User: The target is a bacterial DUF721 domain-containing protein: MKLNQQLNLKEVLLAALKSKLNSSDYCALLLYEKWESICGKEISEKTKPKSLYKNVLTVSVENPVLIFELGFIKNEFITKINEFFSSEINGLHLDKTIKIKNIRFVNK

The starting binder is this nanobody: EVKLVESGGGLVQPGGSLRLSCAASGSASGLLAIGWYRQTPGKQRDLVADIIFRDFIRYGDSVKGRFTISRDNTKNTVYLQMNSLKPEDTAVYYCYGRDRANNEYWGQGTQVTVSS

A model of the two together, with the target as the first chain:
Amino acid sequence: MKLNQQLNLKEVLLAALKSKLNSSDYCALLLYEKWESICGKEISEKTKPKSLYKNVLTVSVENPVLIFELGFIKNEFITKINEFFSSEINGLHLDKTIKIKNIRFVNK
Amino acid sequence: EVKLVESGGGLVQPGGSLRLSCAASGSASGLLAIGWYRQTPGKQRDLVADIIFRDFIRYGDSVKGRFTISRDNTKNTVYLQMNSLKPEDTAVYYCYGRDRANNEYWGQGTQVTVSS
């Protein structure tokens, strides 16, 4: 358990931010923390979830060619994110109905 | 140029299993996506499963939980493990690839028949 204390510190920080952030910003932070597990290594190295507003997730993307390629998997990407929200106990206790309807890919 | 060759199709009873293989050759390491589509006569080809961005996996709704796609990068081969097969899984299964220039590549197809 070499990172046990660092994980506990992160969890304490996330809990503190949960009380300071609105539900949508907190959900975006949770996505950032688990981004690689949701979308895989290649996508996570080249993208970041930036904001969630009115059920639309804004994702920054390293270059414009990747934006086009991500369009082919947008619906499955939405599905994986919503499955993450449904399964994440600590992130969804405040608002069990958080689901994204769309993703907006933007260039850095 | 990419060439895709399927194998492993056949006749199987309902509830049975098959494993399909797709050997990719040529410039296959440059593919954005590789996987499987299937087609019954008179219908469009439907996504069965693919791997995109090296490790992002998609499944068609009708096969989730029953089929598993995997890849052996040392052999440039993609596998489709098909379990709990149903008669509605009967189709020609095509290996499919797409490169980053949006070119599509299709195998010749292998017949899978699920029938008692």

Where is the site?

Advisor: It lies on the target's helices, around I38, C39, E42, I43, L66, E69, F72, I73, E76, F77, K80 and E83. All structures and binding changes here are computed, not measured in a lab. Numbering runs sequentially along each chain, without an antibody scheme. Substitutions are always in the binder, and each variant is compared with the parent, the best design so far.

User: The starting nanobody has no reliable pose, so no contacts are known. What is the impact of G to S at position 30, in CDR1, with I to M at position 52, in CDR2?

Advisor: Predicted binding strength increases, and this variant becomes the parent. M52 rests against the target's I73 and E76, while S30 makes no lasting contact. Flexible methionine may fit this surface better than branched isoleucine, though the substitutions are not separated.

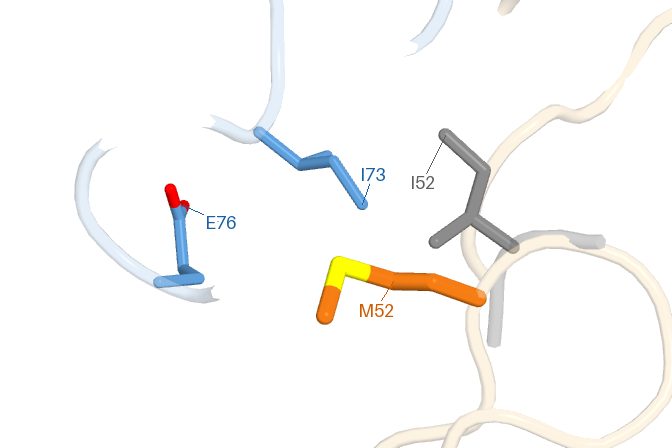
I to M at position 52 near target I73 and E76, with the old side chain gray, the new one orange and target residues blue. Throughout, dashed lines are the polar contacts of just the one model drawn; the discussion ignores those that don't recur across predictions.

User: In CDR2, F53 touches target E42, I43, L66, E69, L70 and I73, the I57 backbone hydrogen-bonds to target K80, and R58 meets target E76. Would F to N at position 53, I to D at 57 and R to H at 58 beat the parent?

Advisor: Probably not; the variant is predicted to fall far short, with no reliable pose. Polar asparagine plausibly suits that largely hydrophobic patch poorly, but any of the three could be responsible.

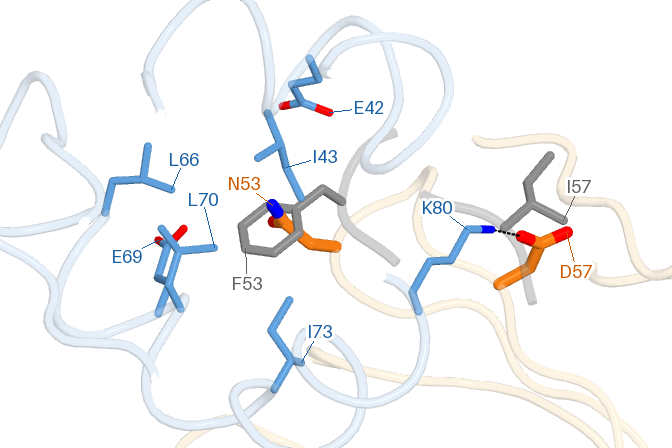
F to N at position 53 and I to D at 57, with target I43, L66, I73 and K80.

User: L32 in CDR1 leans on target F72, and M52 on target I73 and E76. Should I worry about L to F at position 32 with M to I at 52?

Advisor: Yes, binding is predicted to worsen sharply, and the placement becomes uncertain. Isoleucine at 52 again accompanies an undefined pose, although the bulkier F32 may also matter.

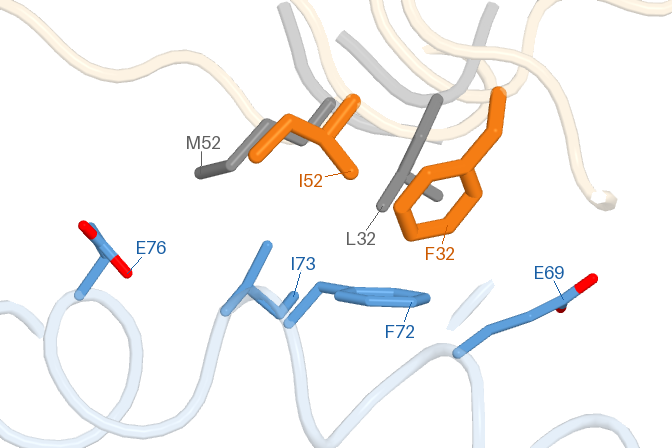
L to F at position 32 and M to I at 52, with target F72, I73 and E76.

User: R58 touches target E76, and N102 in CDR3 touches target F72. Would I regret ordering R to I at position 58 with N to D at 102?

Advisor: Probably; modelled binding gets much worse, and no clear pose emerges. Both changes make the binder more negative, which may be unwelcome on a face bearing glutamates.

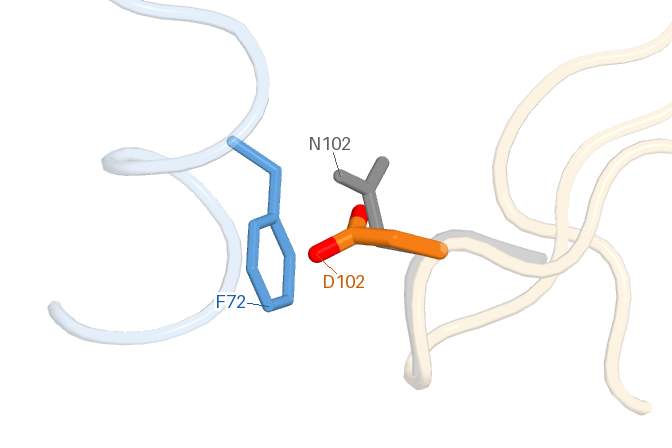
N to D at position 102 beside target F72, overlaid on the parent's pose.

User: F53 covers the patch around target I43, L66 and I73, while R54 touches target E42 and forms a backbone hydrogen bond with it. Does F to G at position 53 with R to G at 54 weaken the interaction?

Advisor: Yes, the predicted interaction weakens greatly, leaving no dependable pose. Adjacent glycines remove the side chains that meet the target and probably loosen CDR2.

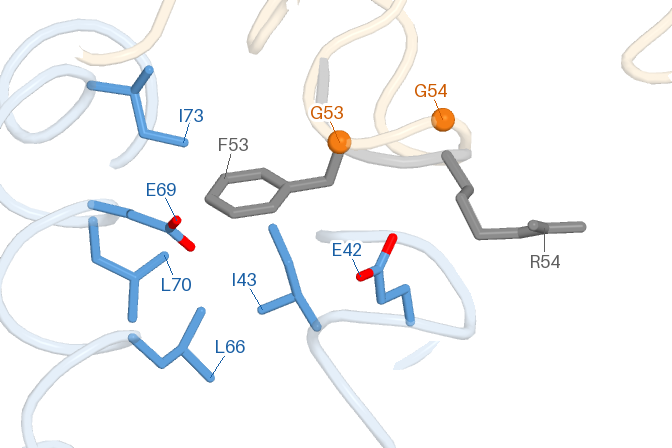
F to G at position 53 and R to G at 54, overlaid on the parent's pose, with target E42, I43, L66 and I73.

User: Next to the patch F53 covers, F56 nestles among target C39, I43, I73, F77 and K80. Is F to S at position 53 with F to L at 56 worth pursuing?

Advisor: No, it is expected to bind far worse, and its position is unresolved. Removing both rings likely leaves too little nonpolar surface to bury.

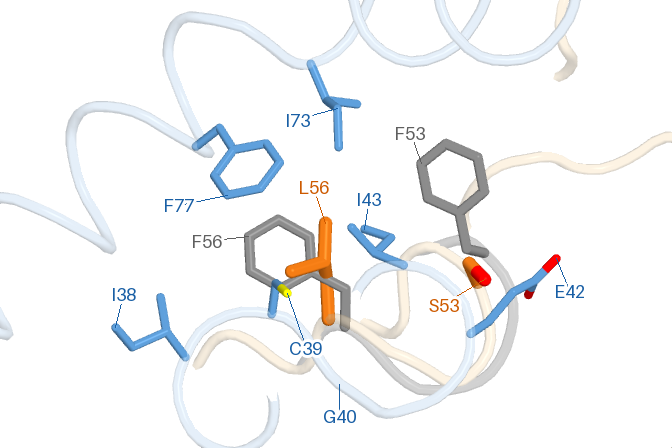
F to S at position 53 and F to L at 56, overlaid on the parent's pose, with target C39, I43, I73 and F77.

User: L32 meets target F72, F56 sits in its pocket, and the I57 backbone bonds to target K80. What is the impact of L to G at position 32, F to L at 56 and I to M at 57?

Advisor: Predicted binding strength drops steeply, with no trustworthy pose. Glycine offers F72 no side chain, and leucine may underfill the pocket. Methionine keeps the backbone groups, so its role is unclear.

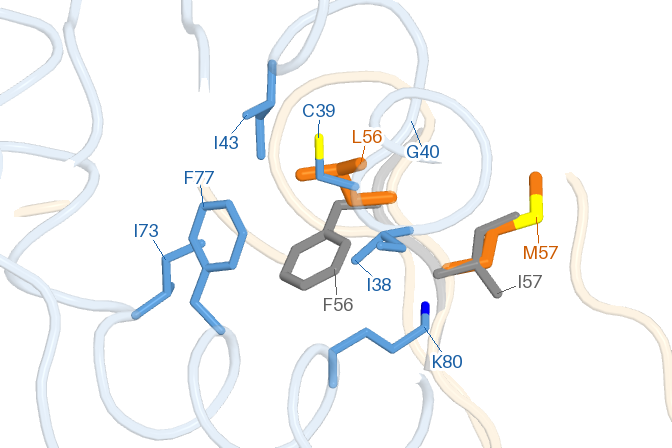
F to L at position 56 and I to M at 57, overlaid on the parent's pose, with target I43, F77 and K80.

User: R100 in CDR3 forms a salt bridge with target E69, and F56 lies against target I73 and F77. Would F to L at position 56 with R to H at 100 outperform the parent?

Advisor: Probably not; it is predicted to trail badly and finds no settled placement. Histidine is shorter than arginine and mostly neutral, so it would struggle to keep the bridge. L56 also recurs in poor variants, though never alone.

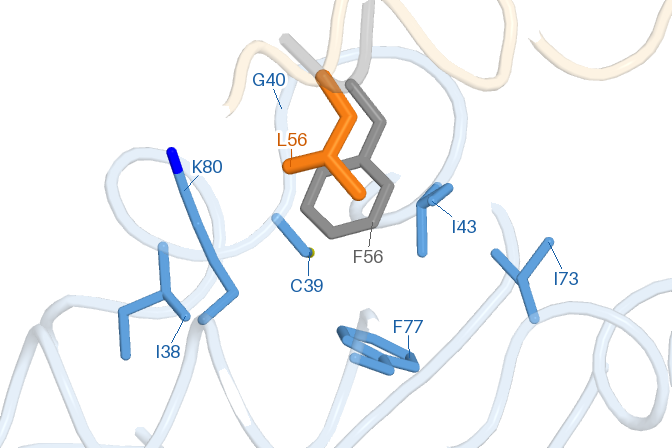
F to L at position 56, with target C39, I43, I73 and F77.

User: R54 contacts target E42, including through its backbone, while D99 in CDR3 has no steady partner. Is R to Y at position 54 with D to T at 99 cause for concern?

Advisor: No, it should enhance binding in the prediction, and this is the new parent. Y54 lies across target E42, I43, L66 and E69, hydrogen-bonding to E69. Binder F53 gives up E42, I43 and L66, while F56 gains target E76 and R100 gains target F72. Tyrosine seems suited to a hydrophobic patch with acidic edges. T99 has no steady contact, but losing a negative charge could contribute.

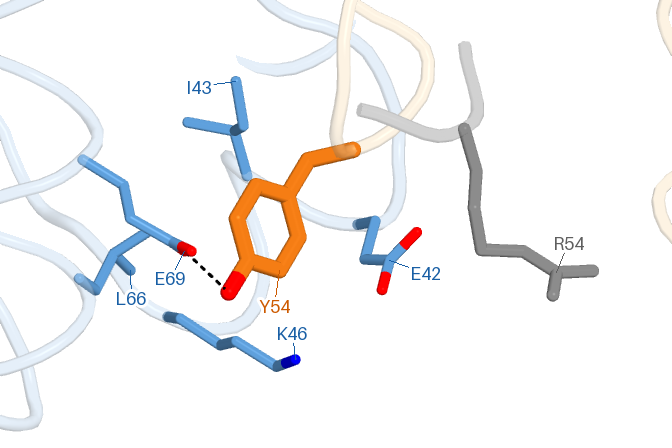
R to Y at position 54, with target E42, I43, L66 and E69.

User: L32 now touches target F72 and I73, and I57 keeps its backbone bond to target K80. Would I regret L to E at position 32 with I to V at 57?

Advisor: Probably; computed binding is much worse, without a defined pose. A charged glutamate against hydrophobic side chains is the likelier problem, though V57 is not cleared.

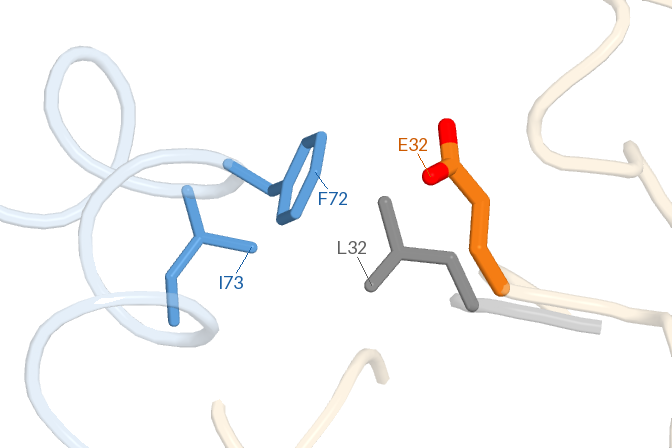
L to E at position 32, with target F72 and I73.

User: F56 contacts target C39, I43, I73, E76, F77 and K80, and R98 in CDR3 forms a salt bridge with target E76. Does F to M at position 56 with R to K at 98 loosen the interaction?

Advisor: Yes, the modelled interaction is far weaker and the pose uncertain. Both substitutions look conservative, so shape may matter: methionine lacks the flat ring, and lysine lacks arginine's broad hydrogen-bonding tip.

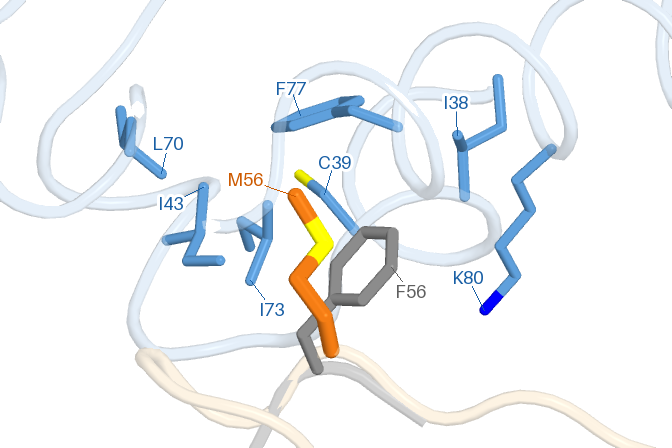
F to M at position 56, overlaid on the parent's pose, with target C39, I43, I73 and F77.

User: M52 rests on target I73 and E76, and Y54 covers its patch while hydrogen-bonding to target E69. Is M to I at position 52 with Y to F at 54 worth pursuing?

Advisor: No, it is predicted to bind much worse, with no convincing pose. That holds for every design with I52, although this one also loses the tyrosine hydroxyl.

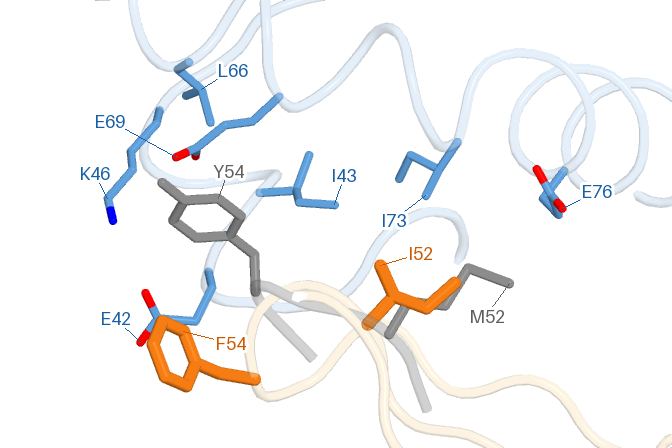
M to I at position 52 and Y to F at 54, with target E69, I73 and E76.

User: F53 now touches target E69, F72 and I73, while A28 in CDR1 and N103 in CDR3 have no steady contacts. What is the impact of A to I at position 28, F to I at 53 and N to V at 103?

Advisor: Predicted binding strength increases greatly, and all three carry into the new parent. I53 contacts target E69 and I73, I28 and V103 make no lasting contact, and Y54 loses its hydrogen bond to E69. The contacts do not explain the gain; a better fit beside Y54 or altered loop shapes are possibilities.

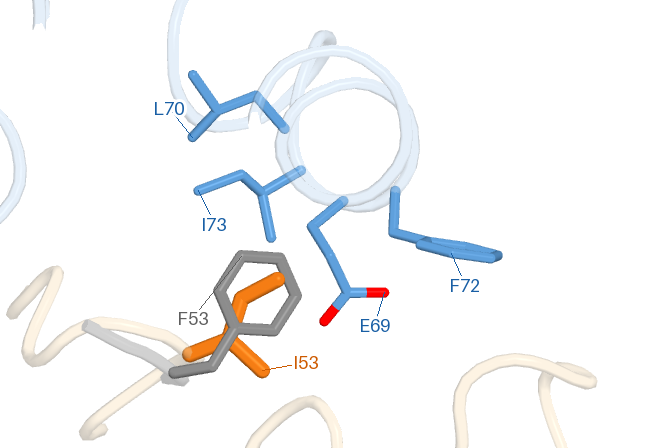
F to I at position 53, with target E69, F72 and I73.

User: L32 still meets target F72 and I73, and the I57 backbone still bonds to target K80. Would L to F at position 32 with I to V at 57 beat this parent?

Advisor: Probably not; it is expected to fall well short, and cannot be placed reliably. The ring may be too bulky, or valine may support CDR2 less well.

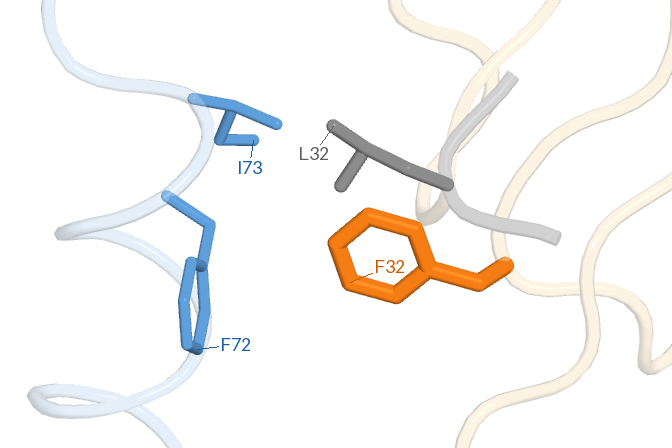
L to F at position 32, with target F72 and I73.

User: Y54 lies on target E42, I43, L66 and E69, while R100 bridges to E69 and touches target F72. Should I worry about Y to H at position 54 with R to N at 100?

Advisor: Yes, binding is predicted to worsen substantially, and the pose is lost. Histidine offers less hydrophobic surface, and neutral asparagine cannot form the salt bridge.

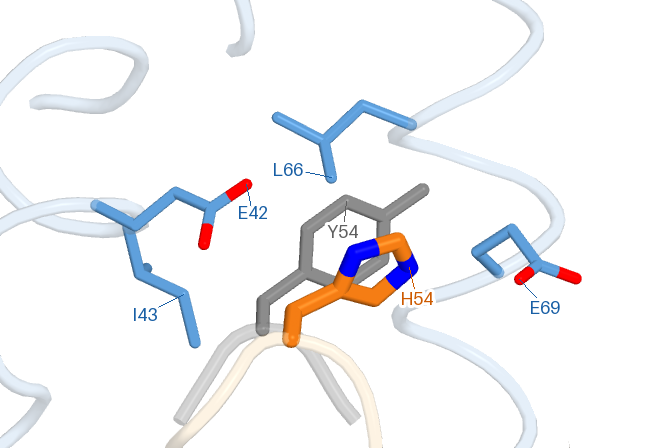
Y to H at position 54, overlaid on the parent's pose, with target E42, I43, L66 and E69.

User: I53 contacts target E69 and I73, beside Y54 on the I43 and L66 patch. Would I regret I to L at position 53 with Y to F at 54?

Advisor: Probably; predicted binding is far worse, although a pose remains. L53 shifts to target F72, F54 extends to target L70 and I73, and R58 gains a salt bridge with target E76. Binder D55 leaves the like-charged target E42, but L32 loses target I73 and I57 loses its bond to K80. CDR2 appears to sit differently, and the new contacts seemingly do not compensate.

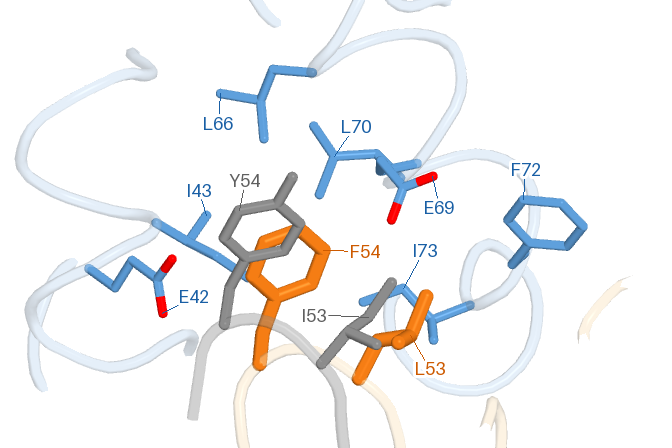
I to L at position 53 and Y to F at 54, with target I43, L66, L70, F72 and I73.

User: With L32 against target F72 and I73, and Y54 across target E42, I43, L66 and E69, does L to F at position 32 with Y to R at 54 weaken the interaction?

Advisor: Yes, the computed interaction weakens greatly. F32 keeps leucine's partners. R54 touches target E42 and I43 and forms a salt bridge with E69, but leaves L66 and approaches the positive target K46. I53 gains target L70, while R98 loses its bridge to target E76. Repulsion and lost hydrophobic cover may outweigh the new charge pair.

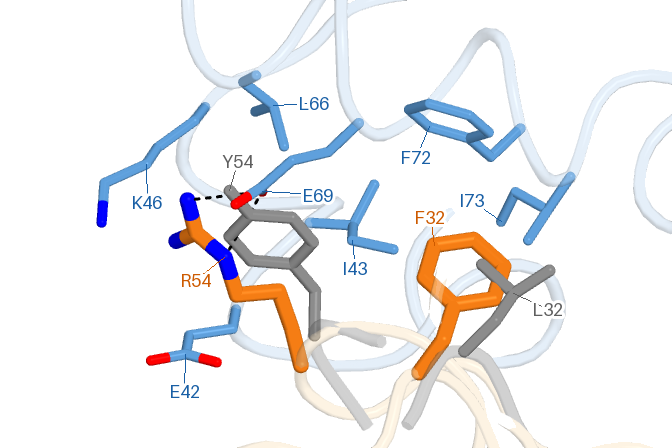
L to F at position 32 and Y to R at 54, with target K46, E69, F72 and I73.

User: Which design is best overall?

Advisor: The one carrying I28, S30, M52, I53, Y54, T99 and V103, which has a confident modelled interface and is predicted to bind far better than the start: EVKLVESGGGLVQPGGSLRLSCAASGSISSLLAIGWYRQTPGKQRDLVADIMIYDFIRYGDSVKGRFTISRDNTKNTVYLQMNSLKPEDTAVYYCYGRTRANVEYWGQGTQVTVSS

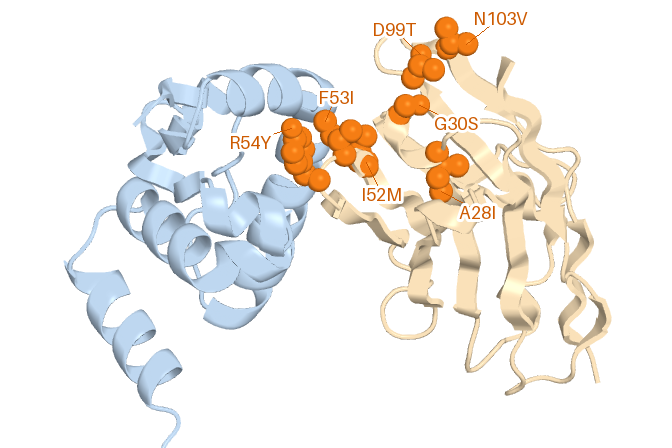
The final complex, with the target pale blue, the binder pale orange and side chains that differ from the start as orange spheres.

User: What does this target want from a binder?

Advisor: The predictions favor hydrophobic cover, mainly from CDR2, flanked by positive charge. Phenylalanine at binder position 56 occupies the pocket by target C39, I43 and F77, and tyrosine at 54 covers target I43 and L66. Methionine at 52, isoleucine at 53 and leucine at 32 gather around target I73. The I57 backbone bonds to target K80. Arginines at 98 and 100 pair with target E76 and E69, and R58 also touches E76.

The predictions disfavor isoleucine at 52, small or polar residues at 53, losing the ring at 56, and replacing L32, Y54, I57 or those arginines. Added negative charge also looks risky, with binder D55 and D61 already near target E42 and E83. Because substitutions always come in groups, each preference remains an inference.